The target was an organic solvent tolerance-like N-terminal domain-containing protein, given here as a single chain that may be one domain of the whole.

Target sequence: MDRLYIHSDNLVIDQTKNQACFTGEVILWFDDMMVKTTNLEIFYKTVDNKKTIDYISIPSRLIAKRSNGQELLTATSAKYFVERKELVLLGDVIVQNKDGIIKTDKLVYYTELNNIDYSKSKN

The site lay mostly on strands. Target residues Val95 to Asn97 and Thr104 to Tyr110 formed its core, with Arg66 and Glu71 to Leu73 on one flank and the loop residues Leu113 to Asn115 on another. Greasy side chains therefore sat close to charged ones. The binder was a nanobody, numbered sequentially along the chain, which met this surface with all three CDR loops.

Starting binder sequence: QVQLVESGGGLVQAGGSLRLSCAASGFDLFTAVMAWYRQAPGKEREWVAAIQMLFGSTKYADSVKGRFTISRDNAKNTVYLQMNSLKPEDTAVYYCYVRGSGKYWGQGTQVTVSA

Predicted structure:
Amino acid sequence: MDRLYIHSDNLVIDQTKNQACFTGEVILWFDDMMVKTTNLEIFYKTVDNKKTIDYISIPSRLIAKRSNGQELLTATSAKYFVERKELVLLGDVIVQNKDGIIKTDKLVYYTELNNIDYSKSKN
Amino acid sequence: QVQLVESGGGLVQAGGSLRLSCAASGFDLFTAVMAWYRQAPGKEREWVAAIQMLFGSTKYADSVKGRFTISRDNAKNTVYLQMNSLKPEDTAVYYCYVRGSGKYWGQGTQVTVSA
């Protein structure tokens, strides 16, 4: 089980739409990565009477940084598809790492995250 | 054609160190995840460590945290697994794995840790 830690000013859970919406100064942590944005949406699906995360959407500008590195990533929006372990970044995508800077309109890259769930950070 | 070549396995006494390498050829892997898995005799293959090649983020199984370090060299499409403070329970065949647009496995390299 890989767990995300999320802080936001507001959280609205809509069970009829199977989603959780985090708004206002959204900060997400997992492993050695921190993501800052203003809007984050978690969409669920039901499998065998259990809710699991289907995908995560960041429909607003985001900045991602490594805690123990100098890597930086920015984009206008992102979606993470849990089963495919696939992160899609859209709009003015900039990735800076030790090898240089990559600029593109769209970037698809992969992770090794499994069985994702989240914990709300206090405050 | 994608090929993965592991190296660096061998026999080592408990408390010792080994460094595994996995070189990928056949395409550019900068957006991929490269990972190490291991399989001990009579057990299922288990995940050990992973690194996202572009962003550099790393992830470790609890059993190896603090002892193993995964790293990358994007210019060579290569990942490394530095294994320190080795224990007999680390004995396994270690497999390199790549997840990009496709999924690829290496043939494995044997690591044996004697008491």

Structures and effects alike were computed, each effect coming from a comparison of modelled interfaces and none from a measurement. Each variant was compared with the reference, meaning the best design up to that point.

### Variant 1: L54S/K103R

The edits fell in CDR2 (position 54) and CDR3 (position 103). The variant ranked better and became the reference. Binder Leu54 had packed on target Val95, while its backbone hydrogen-bonded to Asn97. Ser54 kept the backbone bond and added a hydrogen bond to target Tyr109, a plausible gain for a small polar side chain. Position 103 had no steady contact before or after, and the two edits were not separated.

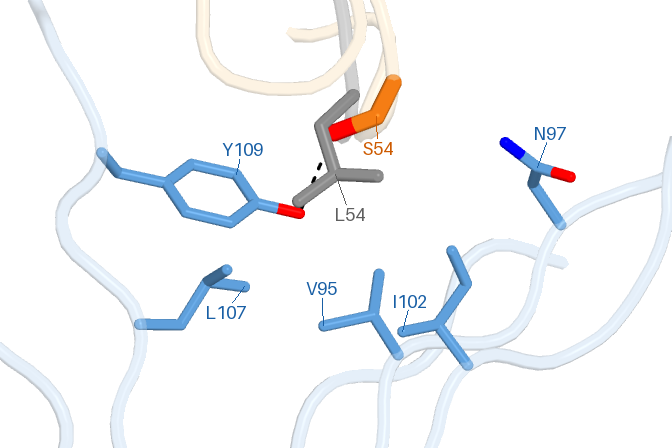
Close-up of L54S, with the old side chain in gray, the new one in orange and target residues, including Val95, Asn97 and Tyr109, in blue. Here and below, any dashes link polar atoms that lie close in one sampled model; the text goes by what most predictions agree on, which may be fewer bonds.

### Variant 2: R99S/S101N

Both edits were in CDR3. Predicted affinity was far lower, and the reference stayed as it was. Binder Arg99 had packed on target Tyr110, and its side chain had hydrogen-bonded to the backbone of target Arg84; Ser101 had made only slight contact with Tyr110. The model could not place the variant reliably, so its new contacts are unknown. Serine is probably too short to replace arginine's reach, although S101N may have contributed.

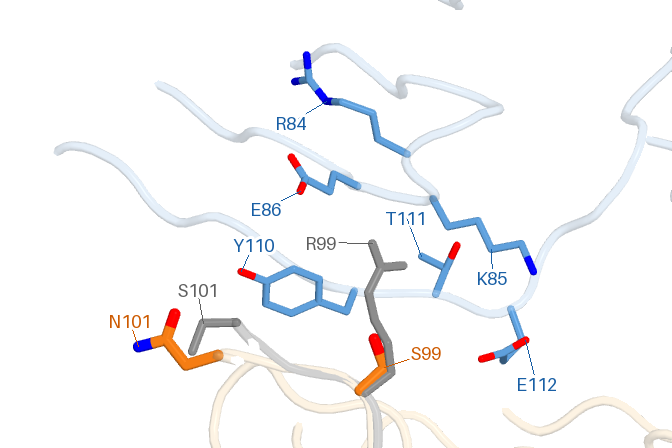
Close-up of R99S/S101N, laid onto the earlier design's pose, with target Arg84, Tyr110 and Glu112 among the residues drawn.

### Variant 3: T31S/A32G/G100D

Two neighbouring CDR1 positions and one in CDR3 were edited. The variant scored above the reference and replaced it. Binder Thr31 had packed on target Leu107, Val108 and Tyr109; Ser31 kept only Leu107 but hydrogen-bonded through its side chain to the backbone of Val108. Gly32 gained a backbone-to-backbone hydrogen bond with Val108, perhaps because it had no side chain to intrude. Asp100 made only light contact. The whole pose shifted, so no single edit can be credited.

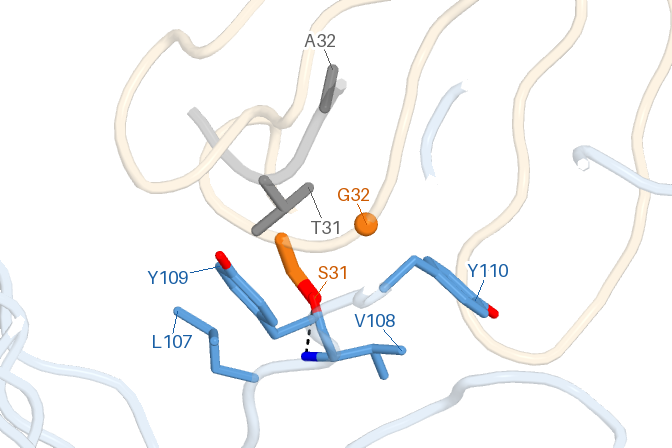
Close-up of T31S/A32G, with target Leu107, Val108, Tyr109 and Tyr110 drawn.

### Variant 4: G32F/F55K/K59N

One CDR1 and two CDR2 positions were edited. The variant ranked far worse and was set aside. In the reference, binder Phe55 covered a broad patch of target Arg66, Glu71, Leu72, Leu73, Val95, Asn97 and Tyr109. Lys59 packed on Leu113 and Asn114, and Gly32 held its backbone bond to Val108. No dependable pose emerged to show what replaced them. A charged lysine was probably a poor substitute for an aromatic ring on the leucines, but the other two edits cloud the result.

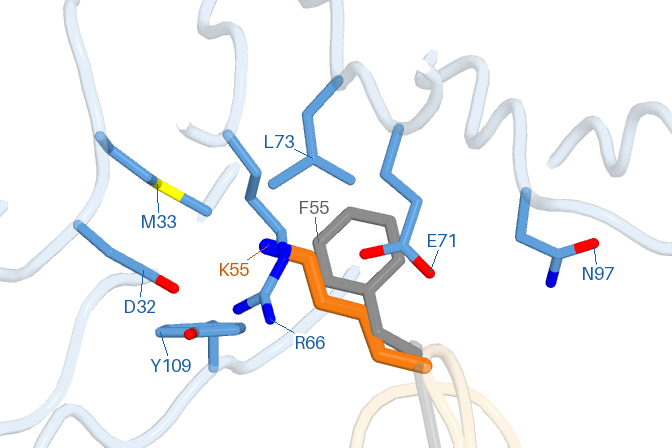
Close-up of F55K, laid onto the earlier design's pose, with target Arg66, Glu71, Leu73 and Tyr109 among the residues drawn.

### Variant 5: L29F

This single edit was in CDR1. Predicted affinity was higher, and the variant became the reference. Neither binder Leu29 nor Phe29 had a steady target contact, and the only listed change was that Lys59 no longer packed on target Asn114. The contacts do not explain the gain.

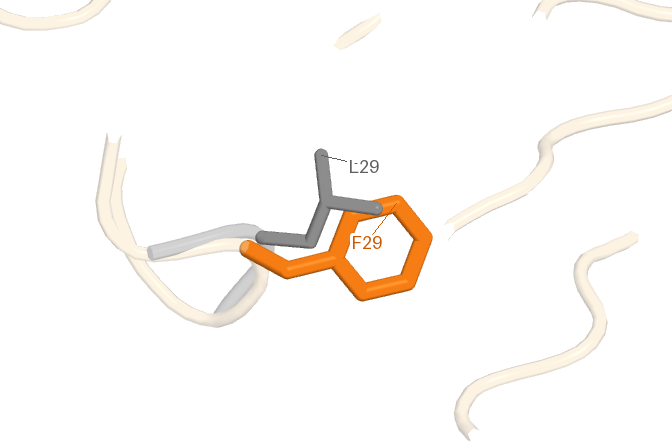
Close-up of L29F, where no target residue is close enough to be drawn.

### Variant 6: G32A/S54L/D100T

One position in each CDR was edited. The variant scored far below the reference, which was retained. Ala32 lost the backbone bond that Gly32 had made to target Val108. Leu54 kept its backbone bond to Asn97 and packed on Val95 and Tyr109, while Thr100, like Asp100, made only light contact. Elsewhere, binder Asp28 lost its hydrogen bond to target Thr104, and Ser31 lost its packing on Leu107. Even a methyl group at position 32 may have disturbed the close backbone approach, though three edits were made at once.

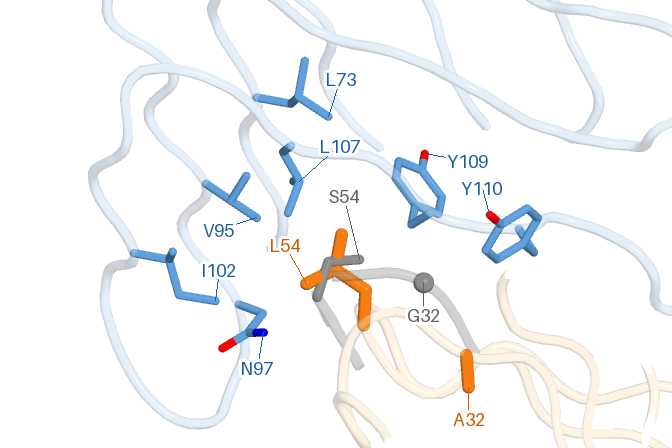
Close-up of S54L/G32A, with target Val95, Asn97, Leu107 and Tyr109 among the residues drawn.

### Variant 7: F55E/T58S

Both edits were in CDR2. The variant ranked far worse, leaving the reference in place. Binder Phe55 had packed on target Arg66, Glu71, Leu72, Leu73, Val95 and Tyr109, whereas Thr58 had only grazed Leu113. The variant's pose was too uncertain to read. Glutamate would bring charge to a largely greasy patch, which probably mattered more than the milder T58S, although the two were not tested apart.

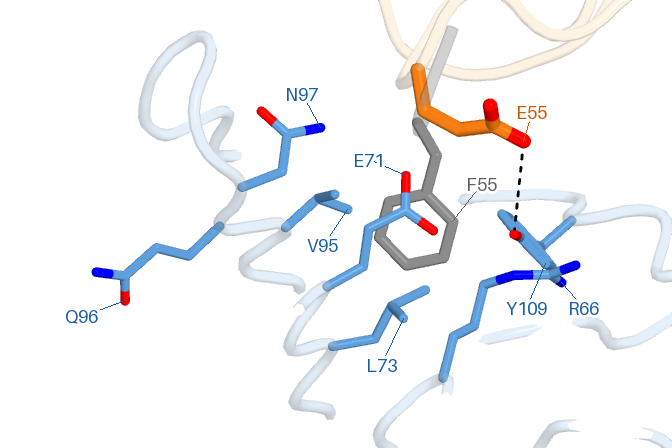
Close-up of F55E, with target Arg66, Glu71, Leu73 and Val95 among the residues drawn.

### Variant 8: Q52S

This CDR2 edit was made alone. Predicted affinity was far lower, and the reference did not change. Binder Gln52 had packed on target Tyr109 and Leu113, and its side chain had hydrogen-bonded to the backbone of Tyr110. With serine, the model settled on no trustworthy placement. Serine is also polar, so the likelier problem was its shorter length.

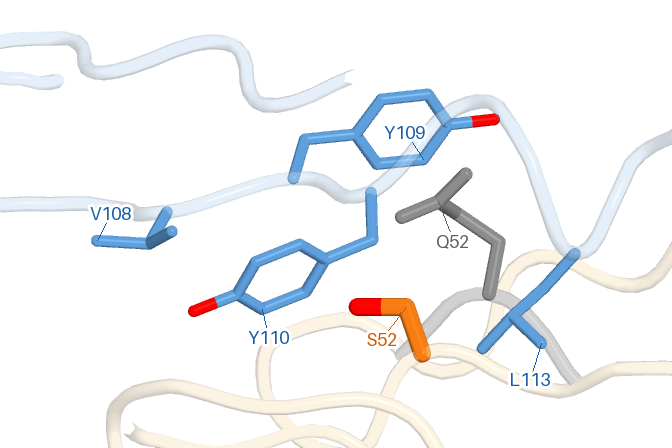
Close-up of Q52S, with target Val108, Tyr109, Tyr110 and Leu113 drawn.

### Variant 9: D28S/G32N/S101D

Two CDR1 positions and one in CDR3 were edited. The variant ranked far worse and was not carried forward. All three positions had hydrogen-bonded to the target: Asp28 to Thr104, Gly32 by its backbone to Val108, and Ser101 by its backbone to Tyr110. What became of these bonds is unknown, because the predicted pose was unreliable. A side chain at position 32 may again have been unwelcome, but the blame cannot be divided.

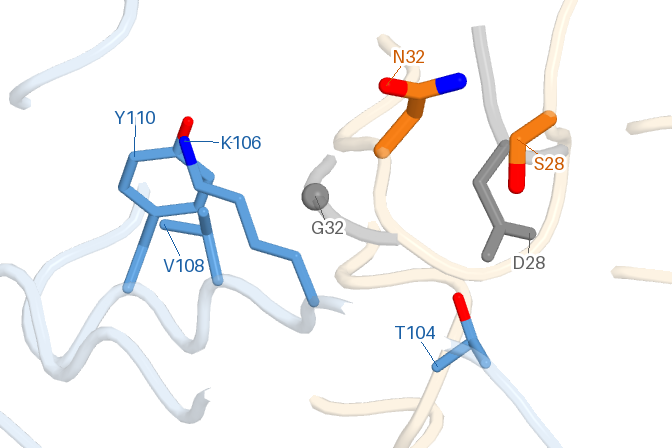
Close-up of G32N/D28S, with target Thr104, Lys106, Val108 and Tyr110 drawn.

### Variant 10: S31F/S54N

The edits were in CDR1 and CDR2. The variant scored far below the reference, which was kept. Binder Ser31 and Ser54 had both packed on target Leu107. Ser31 had also hydrogen-bonded through its side chain to the backbone of Val108, and Ser54 through its backbone to Asn97. The modelled complex was not firm enough to show new contacts. Both replacements were bulkier than serine, which may have crowded this region.

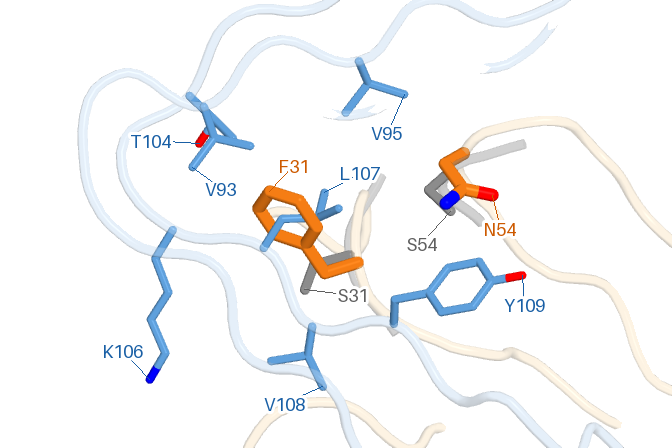
Close-up of S31F/S54N, laid onto the earlier design's pose, with target Val95, Leu107, Val108 and Tyr109 among the residues drawn.

### Variant 11: G32K/F55L

One CDR1 and one CDR2 position were edited. Predicted affinity was far lower, so the reference stood. Gly32 had supplied the backbone bond to target Val108, and Phe55 the broad packing from Arg66 to Tyr109. The binding pose could not be resolved with confidence. Leucine is greasy but smaller than phenylalanine and lacks its ring, so it may have covered the patch less fully; G32K could equally have been responsible.

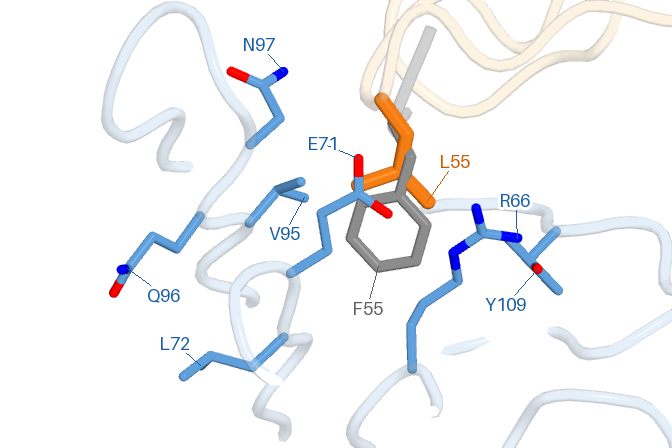
Close-up of F55L, laid onto the earlier design's pose, with target Arg66, Glu71, Leu72 and Val95 among the residues drawn.

### Variant 12: F30L/S54D/R99P

One position in each CDR was edited. The variant ranked far worse, and the reference held. Binder Phe30 had packed on target Ile102, and Ser54 had packed on Leu107 with a backbone bond to Asn97. Arg99 had packed on Tyr110 despite lying near the like-charged Arg84. The prediction gave no clear replacement contacts. Proline, like serine earlier, lacked the long side chain of Arg99, a possible cause among three.

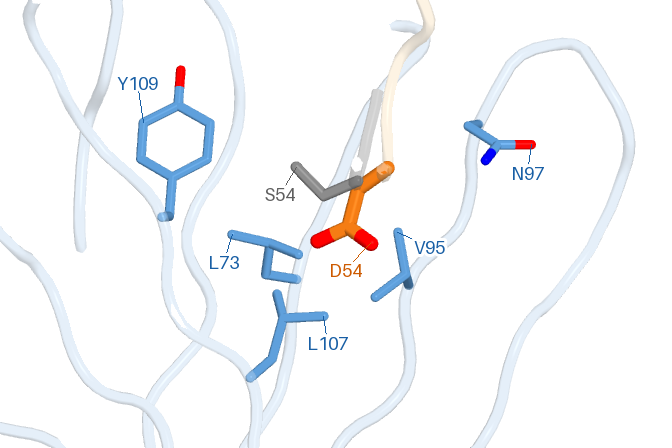
Close-up of S54D, laid onto the earlier design's pose, with target Leu73, Val95, Asn97, Leu107 and Tyr109 drawn.

### Variant 13: F30Q/G32W/R103P

Two CDR1 positions and one in CDR3 were edited. The variant scored far below the reference and was dropped. Phe30 had packed on target Ile102, Gly32 had bonded to Val108 through its backbone, and Arg103 had by now formed a salt bridge with Asp117. Proline, being uncharged, could not make that salt bridge. The uncertain pose left the weight of each edit open.

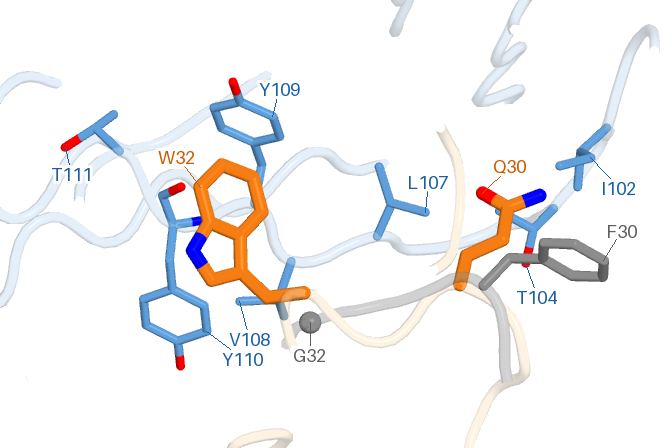
Close-up of G32W/F30Q, laid onto the earlier design's pose, with target Ile102, Leu107, Val108 and Tyr110 among the residues drawn.

### Variant 14: S31G/S57K/D100S

One position in each CDR was edited. Predicted affinity was far lower, and the reference was unchanged. This time a pose was available, but it had shifted. Lys57 formed salt bridges with target Asp31 and Asp32 while sitting near the like-charged Arg66. Gly31 lost the side-chain bond to Val108 and made a backbone bond to Tyr110 instead; Ser100 also bonded to Tyr110 through its backbone. Elsewhere, the bonds from Asp28, Gly32 and Gln52 disappeared. Those losses may have outweighed the new salt bridges.

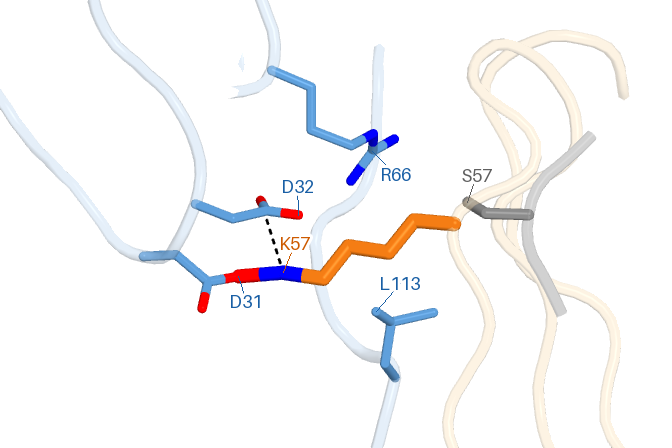
Close-up of S57K, with target Asp31, Asp32, Arg66 and Leu113 drawn.

### Variant 15: F55L/S101P

The edits were in CDR2 and CDR3. The variant ranked worse, and the reference was retained. Leu55 packed on target Val95, Gln96, Asn97, Gly100 and Ile102, abandoning the patch from Arg66 to Leu73 that Phe55 had covered. Pro101 packed on Val108 but lost the backbone bond to Tyr110, as expected of a residue with no backbone N–H to offer. The backbone bond from Ser54 to Asn97 also vanished. The two edits were not separated.

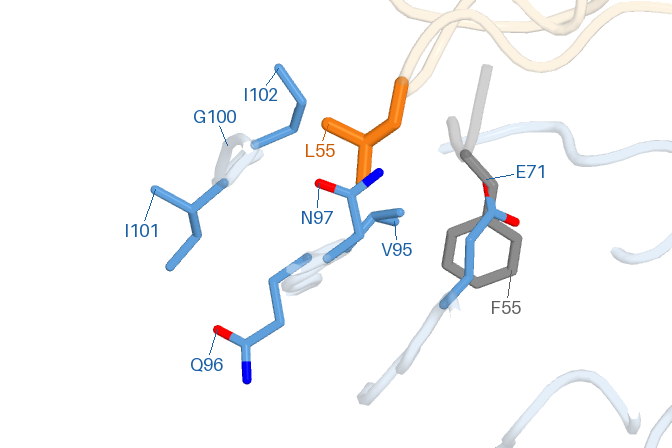
Close-up of F55L, with target Glu71, Val95, Gln96, Asn97 and Ile102 among the residues drawn.

### Variant 16: F30I

This CDR1 edit was made alone. It ranked level with the reference, which was kept. Binder Phe30 had packed on target Ile102; Ile30 packed on both Ile102 and Leu107. Both side chains are greasy, which probably explains why the exchange made so little difference.

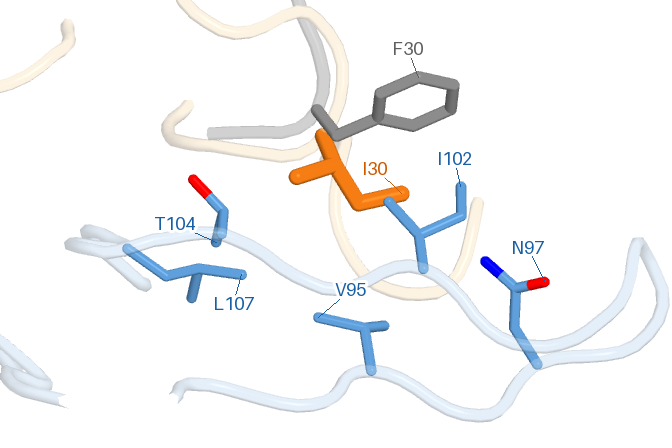
Close-up of F30I, with target Val95, Ile102, Thr104 and Leu107 among the residues drawn.

### Variant 17: S54D/S57G

Both edits were in CDR2. The variant ranked far worse and was not adopted. Ser54 had packed on target Leu107 and held Asn97 through its backbone, while Ser57 had only brushed Arg66 and Leu113. No pose was predicted firmly enough to compare. A charged aspartate may have suited the surroundings of Leu107 poorly, but S57G was changed with it.

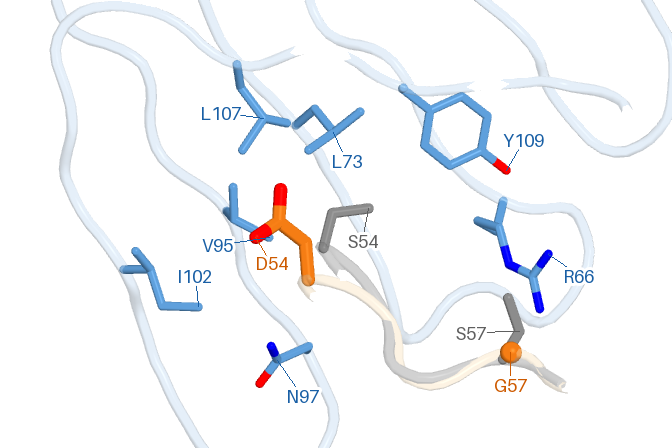
Close-up of S54D/S57G, laid onto the earlier design's pose, with target Arg66, Asn97, Leu107 and Tyr109 among the residues drawn.

### Variant 18: F30I/S57D

The edits were in CDR1 and CDR2. The variant ranked better and became the reference. Ile30 again packed on target Ile102 and Leu107. Asp57 formed a salt bridge with Arg66, although it also lay near the like-charged Asp32 and Glu71. Because F30I alone had been neutral, the gain pointed to S57D, or to the pair acting together, with the opposite charge of Arg66 a likely reason.

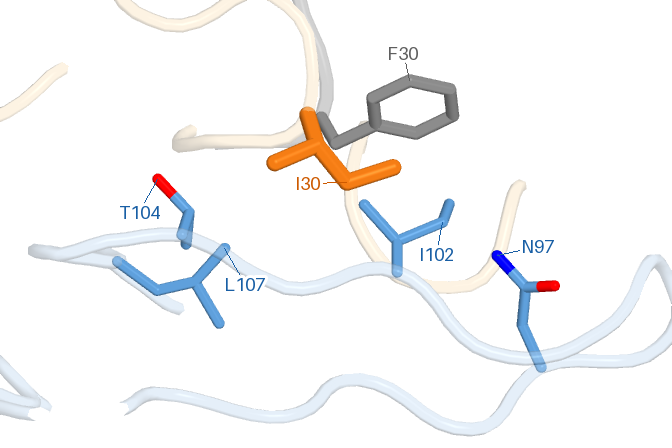
Close-up of F30I, with target Asn97, Ile102, Thr104 and Leu107 drawn.

### The best design and what the target wants

This last reference was the best design overall. It ranked far better than the start, and its interface was predicted with confidence.

Final binder sequence: QVQLVESGGGLVQAGGSLRLSCAASGFDFISGVMAWYRQAPGKEREWVAAIQMSFGDTKYADSVKGRFTISRDNAKNTVYLQMNSLKPEDTAVYYCYVRDSGRYWGQGTQVTVSA

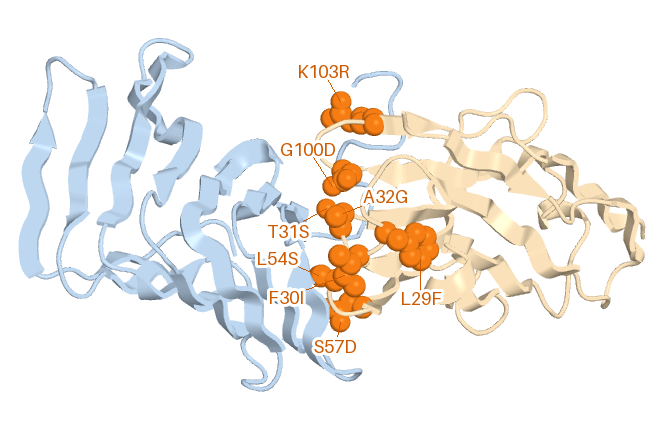
The whole final complex, with the target in pale blue, the binder in pale orange and side chains that differ from the start as orange spheres.

The predictions favored a binder that combined one broad aromatic contact with several precise polar ones. Position 55 carried the aromatic contact: phenylalanine covered target Arg66, Glu71 to Leu73 and Tyr109, and every variant with lysine, glutamate or leucine there ranked lower, though always alongside another edit. Position 52 gave the clearest single lesson, since glutamine reached the backbone of Tyr110 and serine alone was far worse.

In CDR1, glycine was favored at position 32, where its backbone met Val108; all five larger replacements appeared in variants that lost ground. Serine suited position 31, while phenylalanine and glycine there came in losing combinations. Position 30 needed a greasy side chain against Ile102, and isoleucine served as well as phenylalanine. Phenylalanine at position 29 helped for reasons the contacts did not show.

Serine was also favored at position 54, with leucine, asparagine and aspartate all appearing in losing combinations. At position 57, aspartate facing Arg66 looked useful, whereas lysine and glycine came in variants that fell far behind. In CDR3, the evidence favored keeping the long Arg99 against Tyr110 and leaving Ser101 alone, though neither was tested singly.

The main things to avoid were charge at position 55, side chains at position 32 and a shortened residue at position 52. Where edits came together, these lessons remain provisional, and whether any of the designs truly binds is unknown.